Reshaping a minibinder against a Vibrio deacylase

A protein surface that mixes aromatic and aliphatic side chains with charged ones poses a chemical problem: a binder has to cover the greasy parts without stripping water from charges it cannot pair. Such a surface, built from helices and loops, is the site considered here on the Cys-tRNA(Pro)/Cys-tRNA(Cys) deacylase from Vibrio. All structures and binding outcomes below are computed predictions, and none has been measured.

Target sequence: MSMSVLFDVETFLVKSGIPFEAISFKVERGDGLLRINDGSIDPHTVYKTLALTGSSTGPLIAVVPLDTRLSYKKLAKVSGNRTVGLIPEDRLEETTGYIHGTNNPLGIWFTKQYPIFIDQQSIEPKRIYVSSGHLGRGVKIDIIHLTDLVDAKLYDLVE

Starting minibinder, 63 residues: EEEVELTEDEKEALRFVALHMGMSDEELEEMIREYREFKRENPGARIPEFFAIYLKKFKERRQ

Predicted starting complex, target first:
Amino acid sequence: MSMSVLFDVETFLVKSGIPFEAISFKVERGDGLLRINDGSIDPHTVYKTLALTGSSTGPLIAVVPLDTRLSYKKLAKVSGNRTVGLIPEDRLEETTGYIHGTNNPLGIWFTKQYPIFIDQQSIEPKRIYVSSGHLGRGVKIDIIHLTDLVDAKLYDLVE
Amino acid sequence: EEEVELTEDEKEALRFVALHMGMSDEELEEMIREYREFKRENPGARIPEFFAIYLKKFKERRQ
């Protein structure tokens, strides 16, 4: 039995006094992909959280812009792995504690402490959206706060 | 020497993290003590700055 009560990202941010902006969006599409229906949100500021396993480290997390492709080669190099590969969707919950579309760097860090790697493009917008751990909810948070909180550095991770 | 007052929100954030990281009561008390010292030495610092330093130390001590 997992005693991991879902780490509530928004509650943590409020209690810690960390500024954030919450959004709600509809989960749509026939292929199970998460979609943002708020046209006022710049899609390049929305970041996906991918769970992977590395040949040497085991599970690790990559956070990259939603509209980009993760480079497995770049991630393997900066993480010290010969190879990395995505964790299959049907094993996500047992690995990260989150279902598809709800992986997020804060909850995974505080409950699992897997290494987290964030794409360096996040510096430009200064604030990025990530999932809050609840389907249809995201939070926009300052990248400096996020990297400090989850012990992450910024890397070139995209193709 | 003056004891730094923590807000209720700060105390709850520290307890929240301690719960989810499986800290004992002694580990939580040590974290609170170190946060008070951190704030005293770094006026204006908030929880994110502390966690960036403290959680690495905590993981290293636990191995």
């Amino acid at each position: 039995m997992s005693m991991s009560v879902l780490f509530d990202v928004e509650t943590f941010l409020v209690k810690s006094g960390i500024p954030f902006e919450a959004i709600s969006f509809k989960v749509e599409r026939g292929d199970g992909l998460l979609r943002i229906n708020d046209g006022s949100i710049d899609p390049h500021t929305v970041y996906k959280t991918l769970a992977l396993t590395g040949s040497s480290t085991g599970p690790l997390i990559a956070v990259v812009p939603l509209d980009t492709r993760l480079s497995y080669k770049k991630l393997a190099k900066v993480s010290g792995n010969r190879t990395v590969g995505l964790i299959p969707e049907d094993r996500l919950e047992e690995t990260t504690g989150y279902i598809h579309g709800t992986n997020n760097p804060l909850g995974i860090w505080f409950t699992k402490q897997y290494p987290i790697f964030i794409d360096q493009q996040s510096i430009e917008p200064k604030r990025i959206y990530v999932s809050s751990g609840h389907l249809g909810r995201g939070v926009k948070i300052d990248i400096i706060h996020l990297t400090d909180l989850v012990d992450a550095k910024l890397y070139d991770l995209v193709e | 020497e003056e004891e730094v007052e923590l807000t209720e929100d700060e105390k709850e954030a520290l307890r929240f993290v301690a719960l989810h990281m499986g800290m004992s009561d002694e580990e939580l008390e040590e974290m609170i003590r170190e946060y008070r010292e951190f704030k005293r030495e770094n006026p204006g610092a908030r929880i994110p700055e502390f966690f960036a330093i403290y959680l690495k130390k905590f993981k290293e001590r636990r191995q």

Each variant is made from the best design so far, called the parent, and compared with it. Replacements are always in the binder, and target residues are labelled as such. The starting design cannot be placed on the target with confidence, so its residues have no dependable contacts.

The first variant, M21I, exchanges a flexible methionine in helix 1 for a branched isoleucine. With M21I, the predicted hold on the target loosens. The binding position remains uncertain, so contacts cannot explain the loss, and methionine stays.

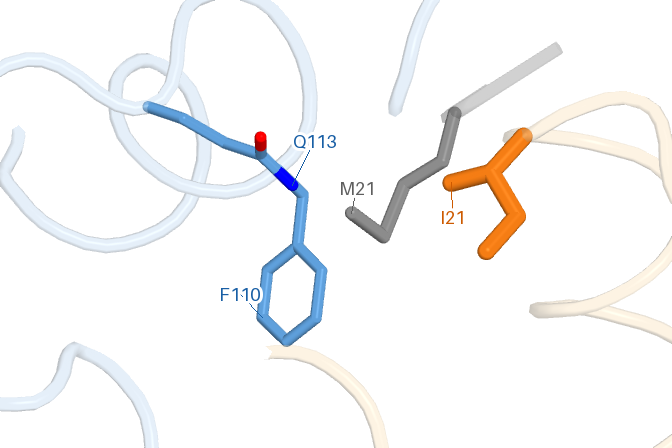
M21I near target F110 and Q113, with the old side chain in gray, the new one in orange and target residues in blue. The close-ups each come from a single predicted structure, whose polar contacts are dashed; some don't hold up in repeat predictions, and the text doesn't count them.

H20A+R46P+K59A removes polar side chains from helix 1, a loop and helix 3, respectively. With these replacements in place, predicted binding falls. No reliable complex emerges, the loss cannot be assigned to any one change, and all three are dropped.

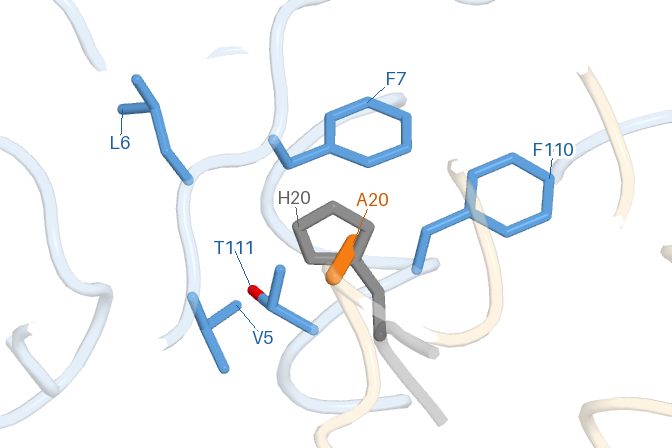
H20A with target V5, L6, F7, F110 and T111.

E10Q removes a negative charge from helix 1 while keeping the side chain's size. The predicted direction for binding is downward. The model still cannot settle the binder on the target, leaving the cause unknown, and glutamate is retained.

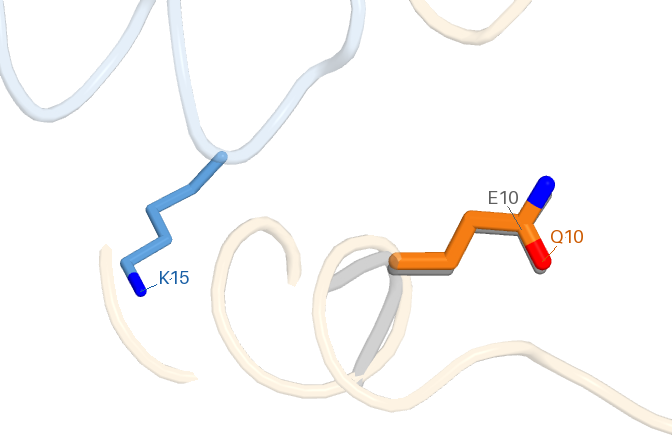
E10Q beside target K15.

E12D+F16G+M21V shortens three side chains in helix 1. Under this combination, predicted affinity goes down. Glycine and valine both favor helices less than the residues they replace, which may contribute, but there is no trustworthy interface to inspect. The parent stands.

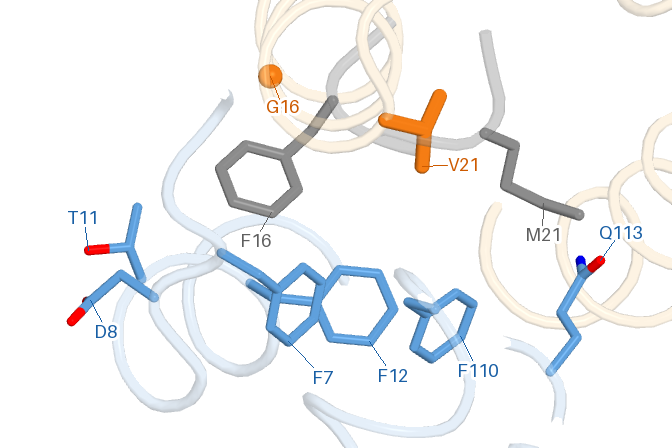
F16G and M21V with target F7, D8, T11, F12, F110 and Q113.

P48R puts a long, positively charged side chain in place of a proline in helix 3. Against the target, this variant is predicted to perform worse than the parent. Its placement is also unresolved, so no particular contact can be blamed, and arginine is discarded.

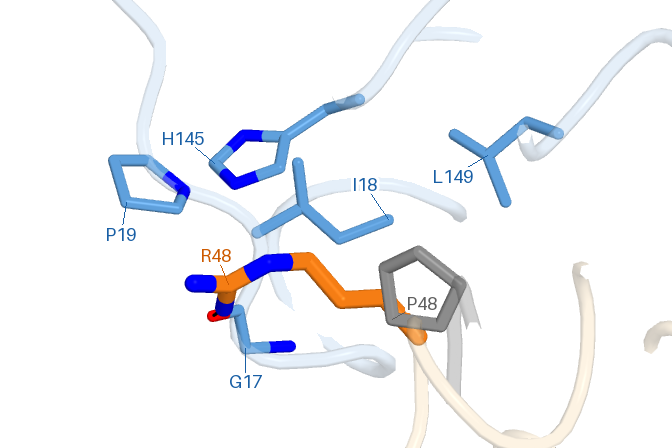
P48R with target G17, I18, P19, H145 and L149.

A52H replaces a small alanine in helix 3 with a polar ring. It leaves predicted binding about the same. Histidine brings no dependable docking position, and the parent keeps its alanine.

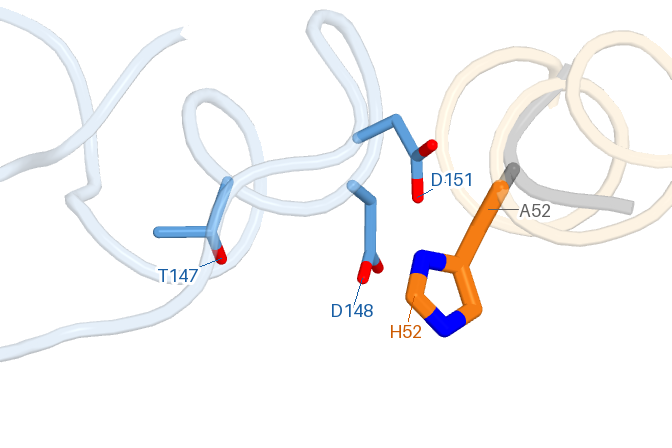
A52H with target T147, D148 and D151.

E12F+F16L+V17A adds an aromatic ring at one position in helix 1 and trims two hydrophobic side chains further along. With these changes, the modelled hold loosens. The uncertain complex offers no explanation, and the starting design remains the parent.

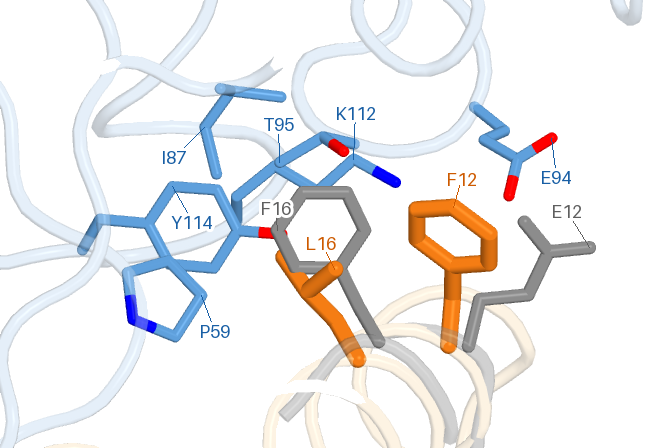
F16L and E12F, with the old binder laid onto the new pose, near target P59, I87, E94, T95, K112 and Y114.

P48Y returns to the helix 3 proline, which has no established contacts, and substitutes tyrosine. With P48Y in place, predicted binding rises sharply. The binder now takes a defined position, with Y48 lying against target S16, G17, I18 and H145. A broad ring probably covers this patch in a way that neither compact proline nor charged arginine can. This variant becomes the parent, and its contacts give later replacements a structural context.

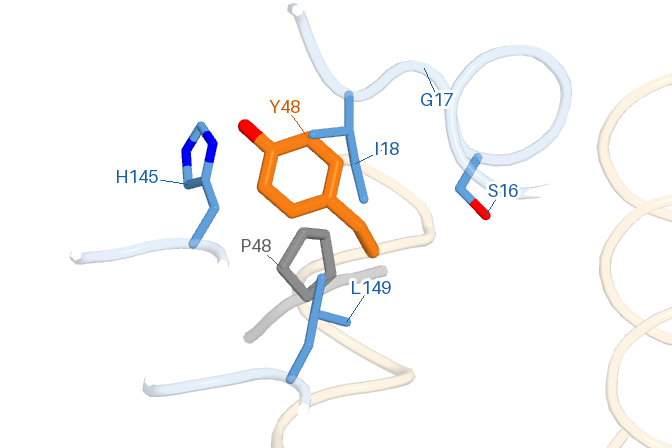
P48Y with target S16, G17, I18, H145 and L149.

E12D+F51S+K56T alters three interface residues. Binder E12 forms a salt bridge with target K15, F51 rests on target F12 and S16, and K56 forms a salt bridge with target D151. Predicted binding moves steeply downward, and the defined position is lost. Shorter side chains may fail to reach the charged partners, and serine cannot replace a ring's hydrophobic surface, but these effects cannot be separated. None of the changes is kept.

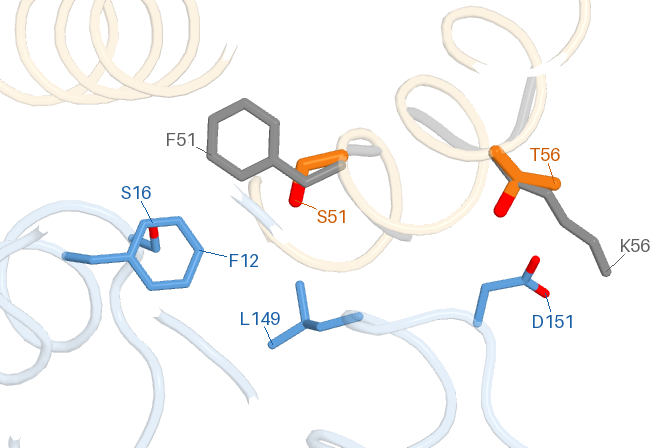
F51S and K56T, with the variant laid onto the earlier design's pose, near target F12, S16, L149 and D151.

M21F places a ring where methionine touches target F110 and Q113. Under M21F, predicted affinity goes down a long way, and the binder no longer docks reliably. Together with the earlier isoleucine result, this suggests that hydrophobicity alone is insufficient here and that a slender, flexible chain fits best. M21 stays.

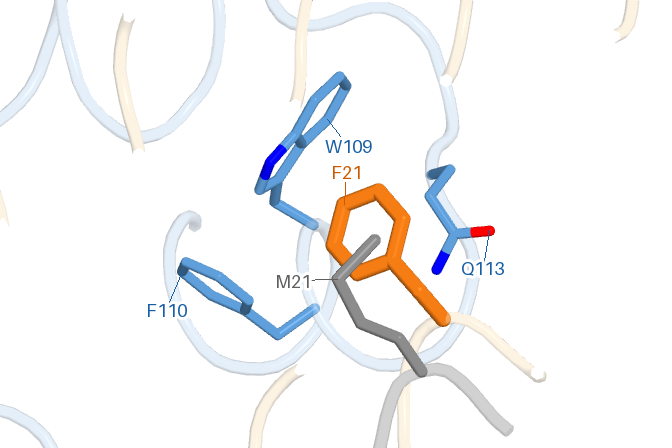
M21F with target W109, F110 and Q113.

Y48F removes the hydroxyl from the tyrosine that meets target S16, G17, I18 and H145. The variant is predicted to perform on par with the parent. Phenylalanine keeps target I18 and H145 but loses the other two contacts, and binder R46 loses a hydrogen bond to the backbone of target G17. The ring therefore seems to supply most of the benefit. With no gain from the swap, Y48 remains.

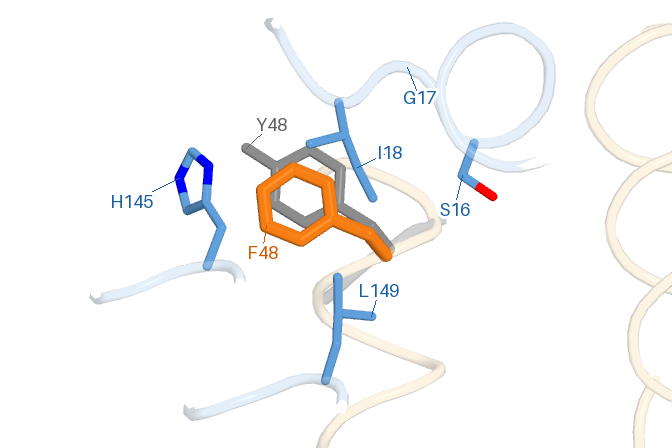
Y48F with target S16, G17, I18, H145 and L149.

V17M lengthens a helix 1 side chain that sits against target F12 and F110. It greatly weakens predicted binding, and the model loses confidence in the complex. There is probably too little room beside these two target rings for a longer chain, so the replacement is dropped.

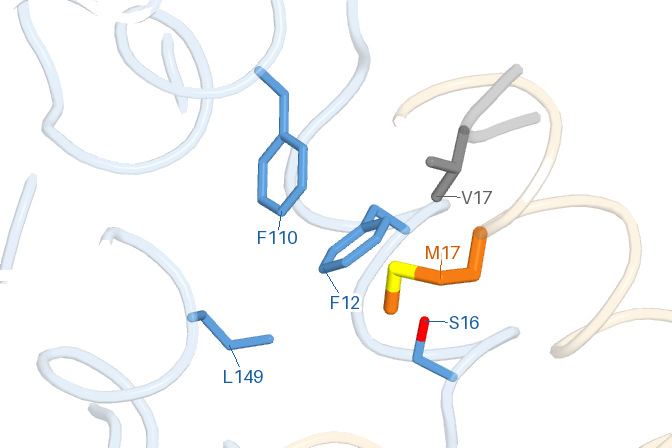
V17M with target F12, S16, F110 and L149.

F16M exchanges a rigid ring for a flexible chain where helix 1 contacts target F7, D8, T11 and F12. With F16M, the predicted hold tightens considerably. Methionine touches the same four residues, while binder D9 gains a salt bridge with target K15 and binder H20 reaches target T111. A slimmer side chain plausibly lets the helix settle more closely along its length, so the benefit may lie beyond the replaced residue. This variant becomes the parent.

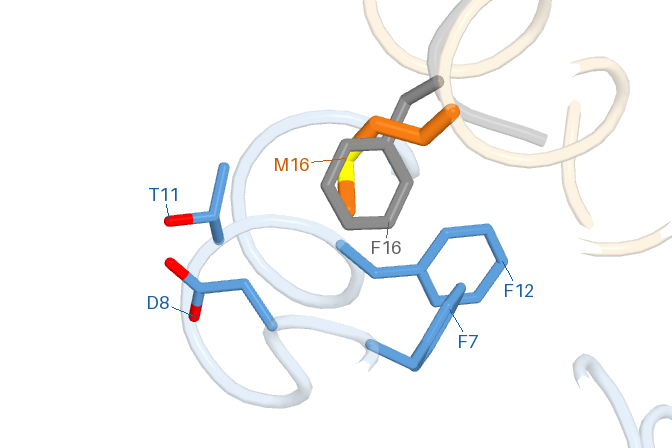
F16M with target F7, D8, T11 and F12.

V17A+R46P+A52I changes three separate parts of the binder. V17 contacts target F12 and F110, the loop residue R46 donates a hydrogen bond to the backbone of target G17, and A52 touches target D148. With all three in place, predicted binding rises. A17 only grazes target F110, P46 sits at the edge of target S16 and G17, and I52 reaches target L149 as well as D148.

The surrounding contacts shift too. Binder A13 gains target S16, H20 gains target F110, and Y48 forms a backbone-to-backbone hydrogen bond with target S16. Meanwhile, binder E12 loses its salt bridge with target K15, and M16 loses target F7. Less bulk in helix 1 and more in helix 3 may seat the binder better, although no single replacement can take the credit. V17A and R46P each appeared earlier in a losing combination, which shows how little a group's result says about its members. All three are carried into the new parent.

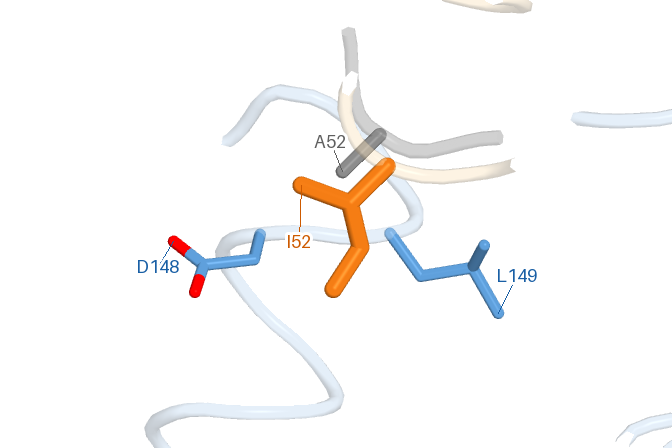
A52I with target D148 and L149.

I52M substitutes an unbranched chain for the isoleucine that contacts target D148 and L149. Predicted binding shows little movement in either direction. Methionine keeps both neighbors and adds target H145, so an extra contact need not bring a gain. The position appears tolerant, and I52 stays.

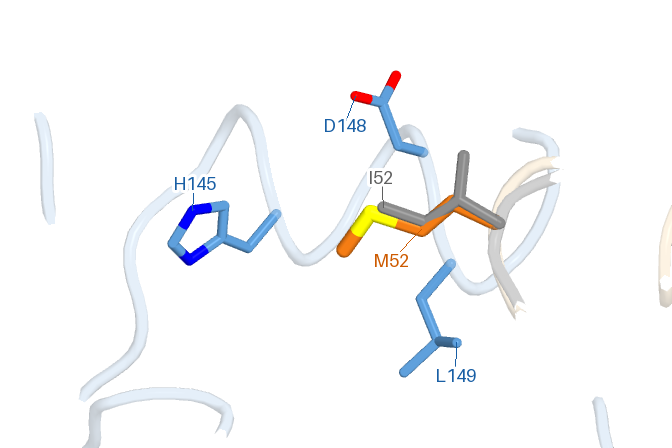
I52M with target H145, D148 and L149.

A13G removes the helix 1 methyl group that lies against target K15 and S16. Under A13G, predicted affinity drops sharply. Glycine makes only glancing contact with target F12 and K15. Losing a snug methyl group and making the helix more flexible could both contribute, and alanine is retained.

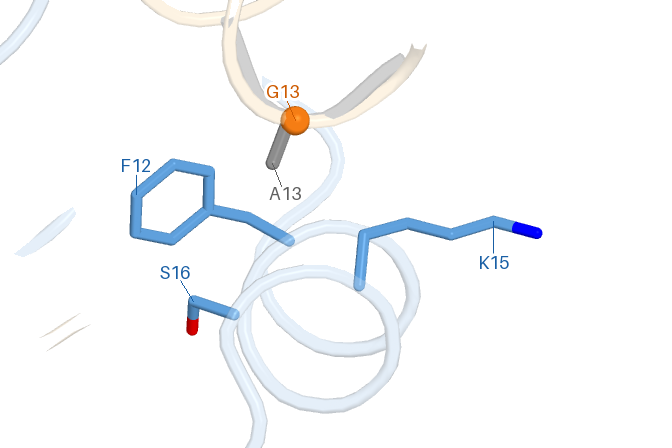
A13G with target F12, K15 and S16.

M16W introduces the largest aromatic side chain where methionine meets target D8, T11 and F12. This variant is predicted to perform far worse than the parent, and its placement becomes unreliable. Since methionine also outperforms phenylalanine, the likely reason is that rigid bulk here holds helix 1 away from the target. M16 is kept.

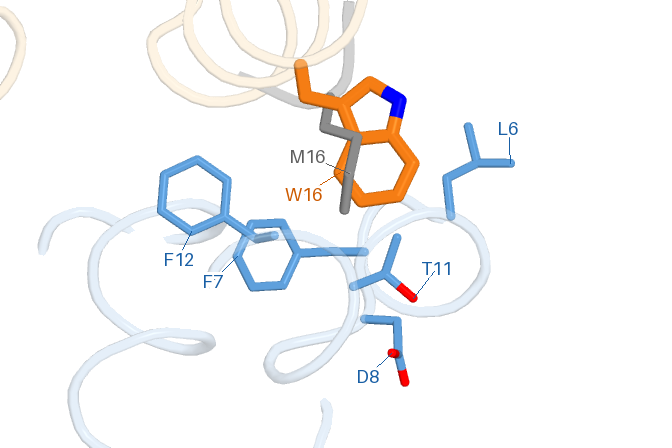
M16W with target L6, F7, D8, T11 and F12.

A13Q puts a longer, polar side chain in place of the alanine touching target K15 and S16. It severely weakens predicted binding, and no dependable complex remains. Glutamine probably needs more space than is available. Read alongside the glycine result, this points to a gap about the size of a methyl group, and the parent is unchanged.

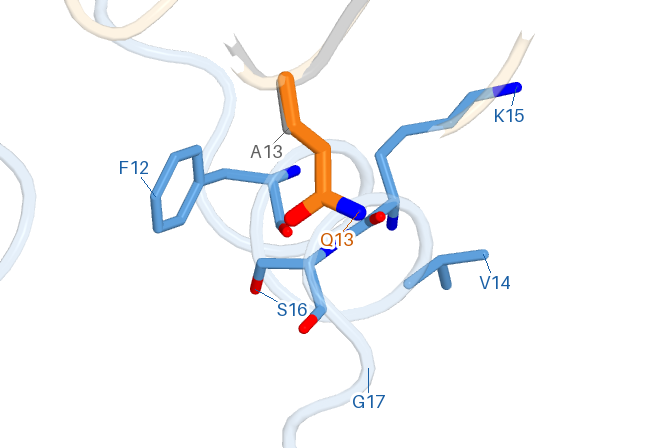
A13Q, with the variant laid onto the earlier design's pose, near target F12, V14, K15, S16 and G17.

The best design overall carries F16M+V17A+R46P+P48Y+A52I. It is predicted to bind far better than the start, and its interface is modelled with confidence.

Final sequence: EEEVELTEDEKEALRMAALHMGMSDEELEEMIREYREFKRENPGAPIYEFFIIYLKKFKERRQ

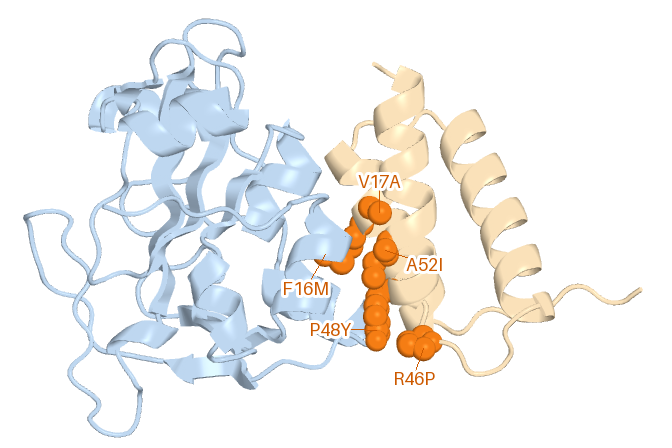
The whole final complex, with the target in pale blue, the binder in pale orange and side chains that differ from the start as orange spheres.

The predictions favor a binder that presents helices 1 and 3 to this target. Helix 3 wants an aromatic ring at position 48, against target I18 and H145, with tyrosine and phenylalanine about equally suitable. Position 52 accepts isoleucine or methionine beside target L149. Binder F51 covers target F12 and S16, and L55 meets target W109 and F110, although neither is tested alone.

Along helix 1, the predictions favor small or flexible side chains: alanine at 13 against target K15 and S16, a small residue at 17, methionine at 16 against target D8, T11 and F12, and methionine at 21 against target W109, F110 and Q113. Binder H20 adds contact with target V5, F7, F110 and T111. Salt bridges from binder D9 to target K15 and from binder K56 to target D151 complete the interface, though their separate worth is unknown. The choices the predictions disfavor are proline or arginine at 48, glycine or glutamine at 13, a long chain at 17, bulky rings at 16 or 21, and isoleucine at 21.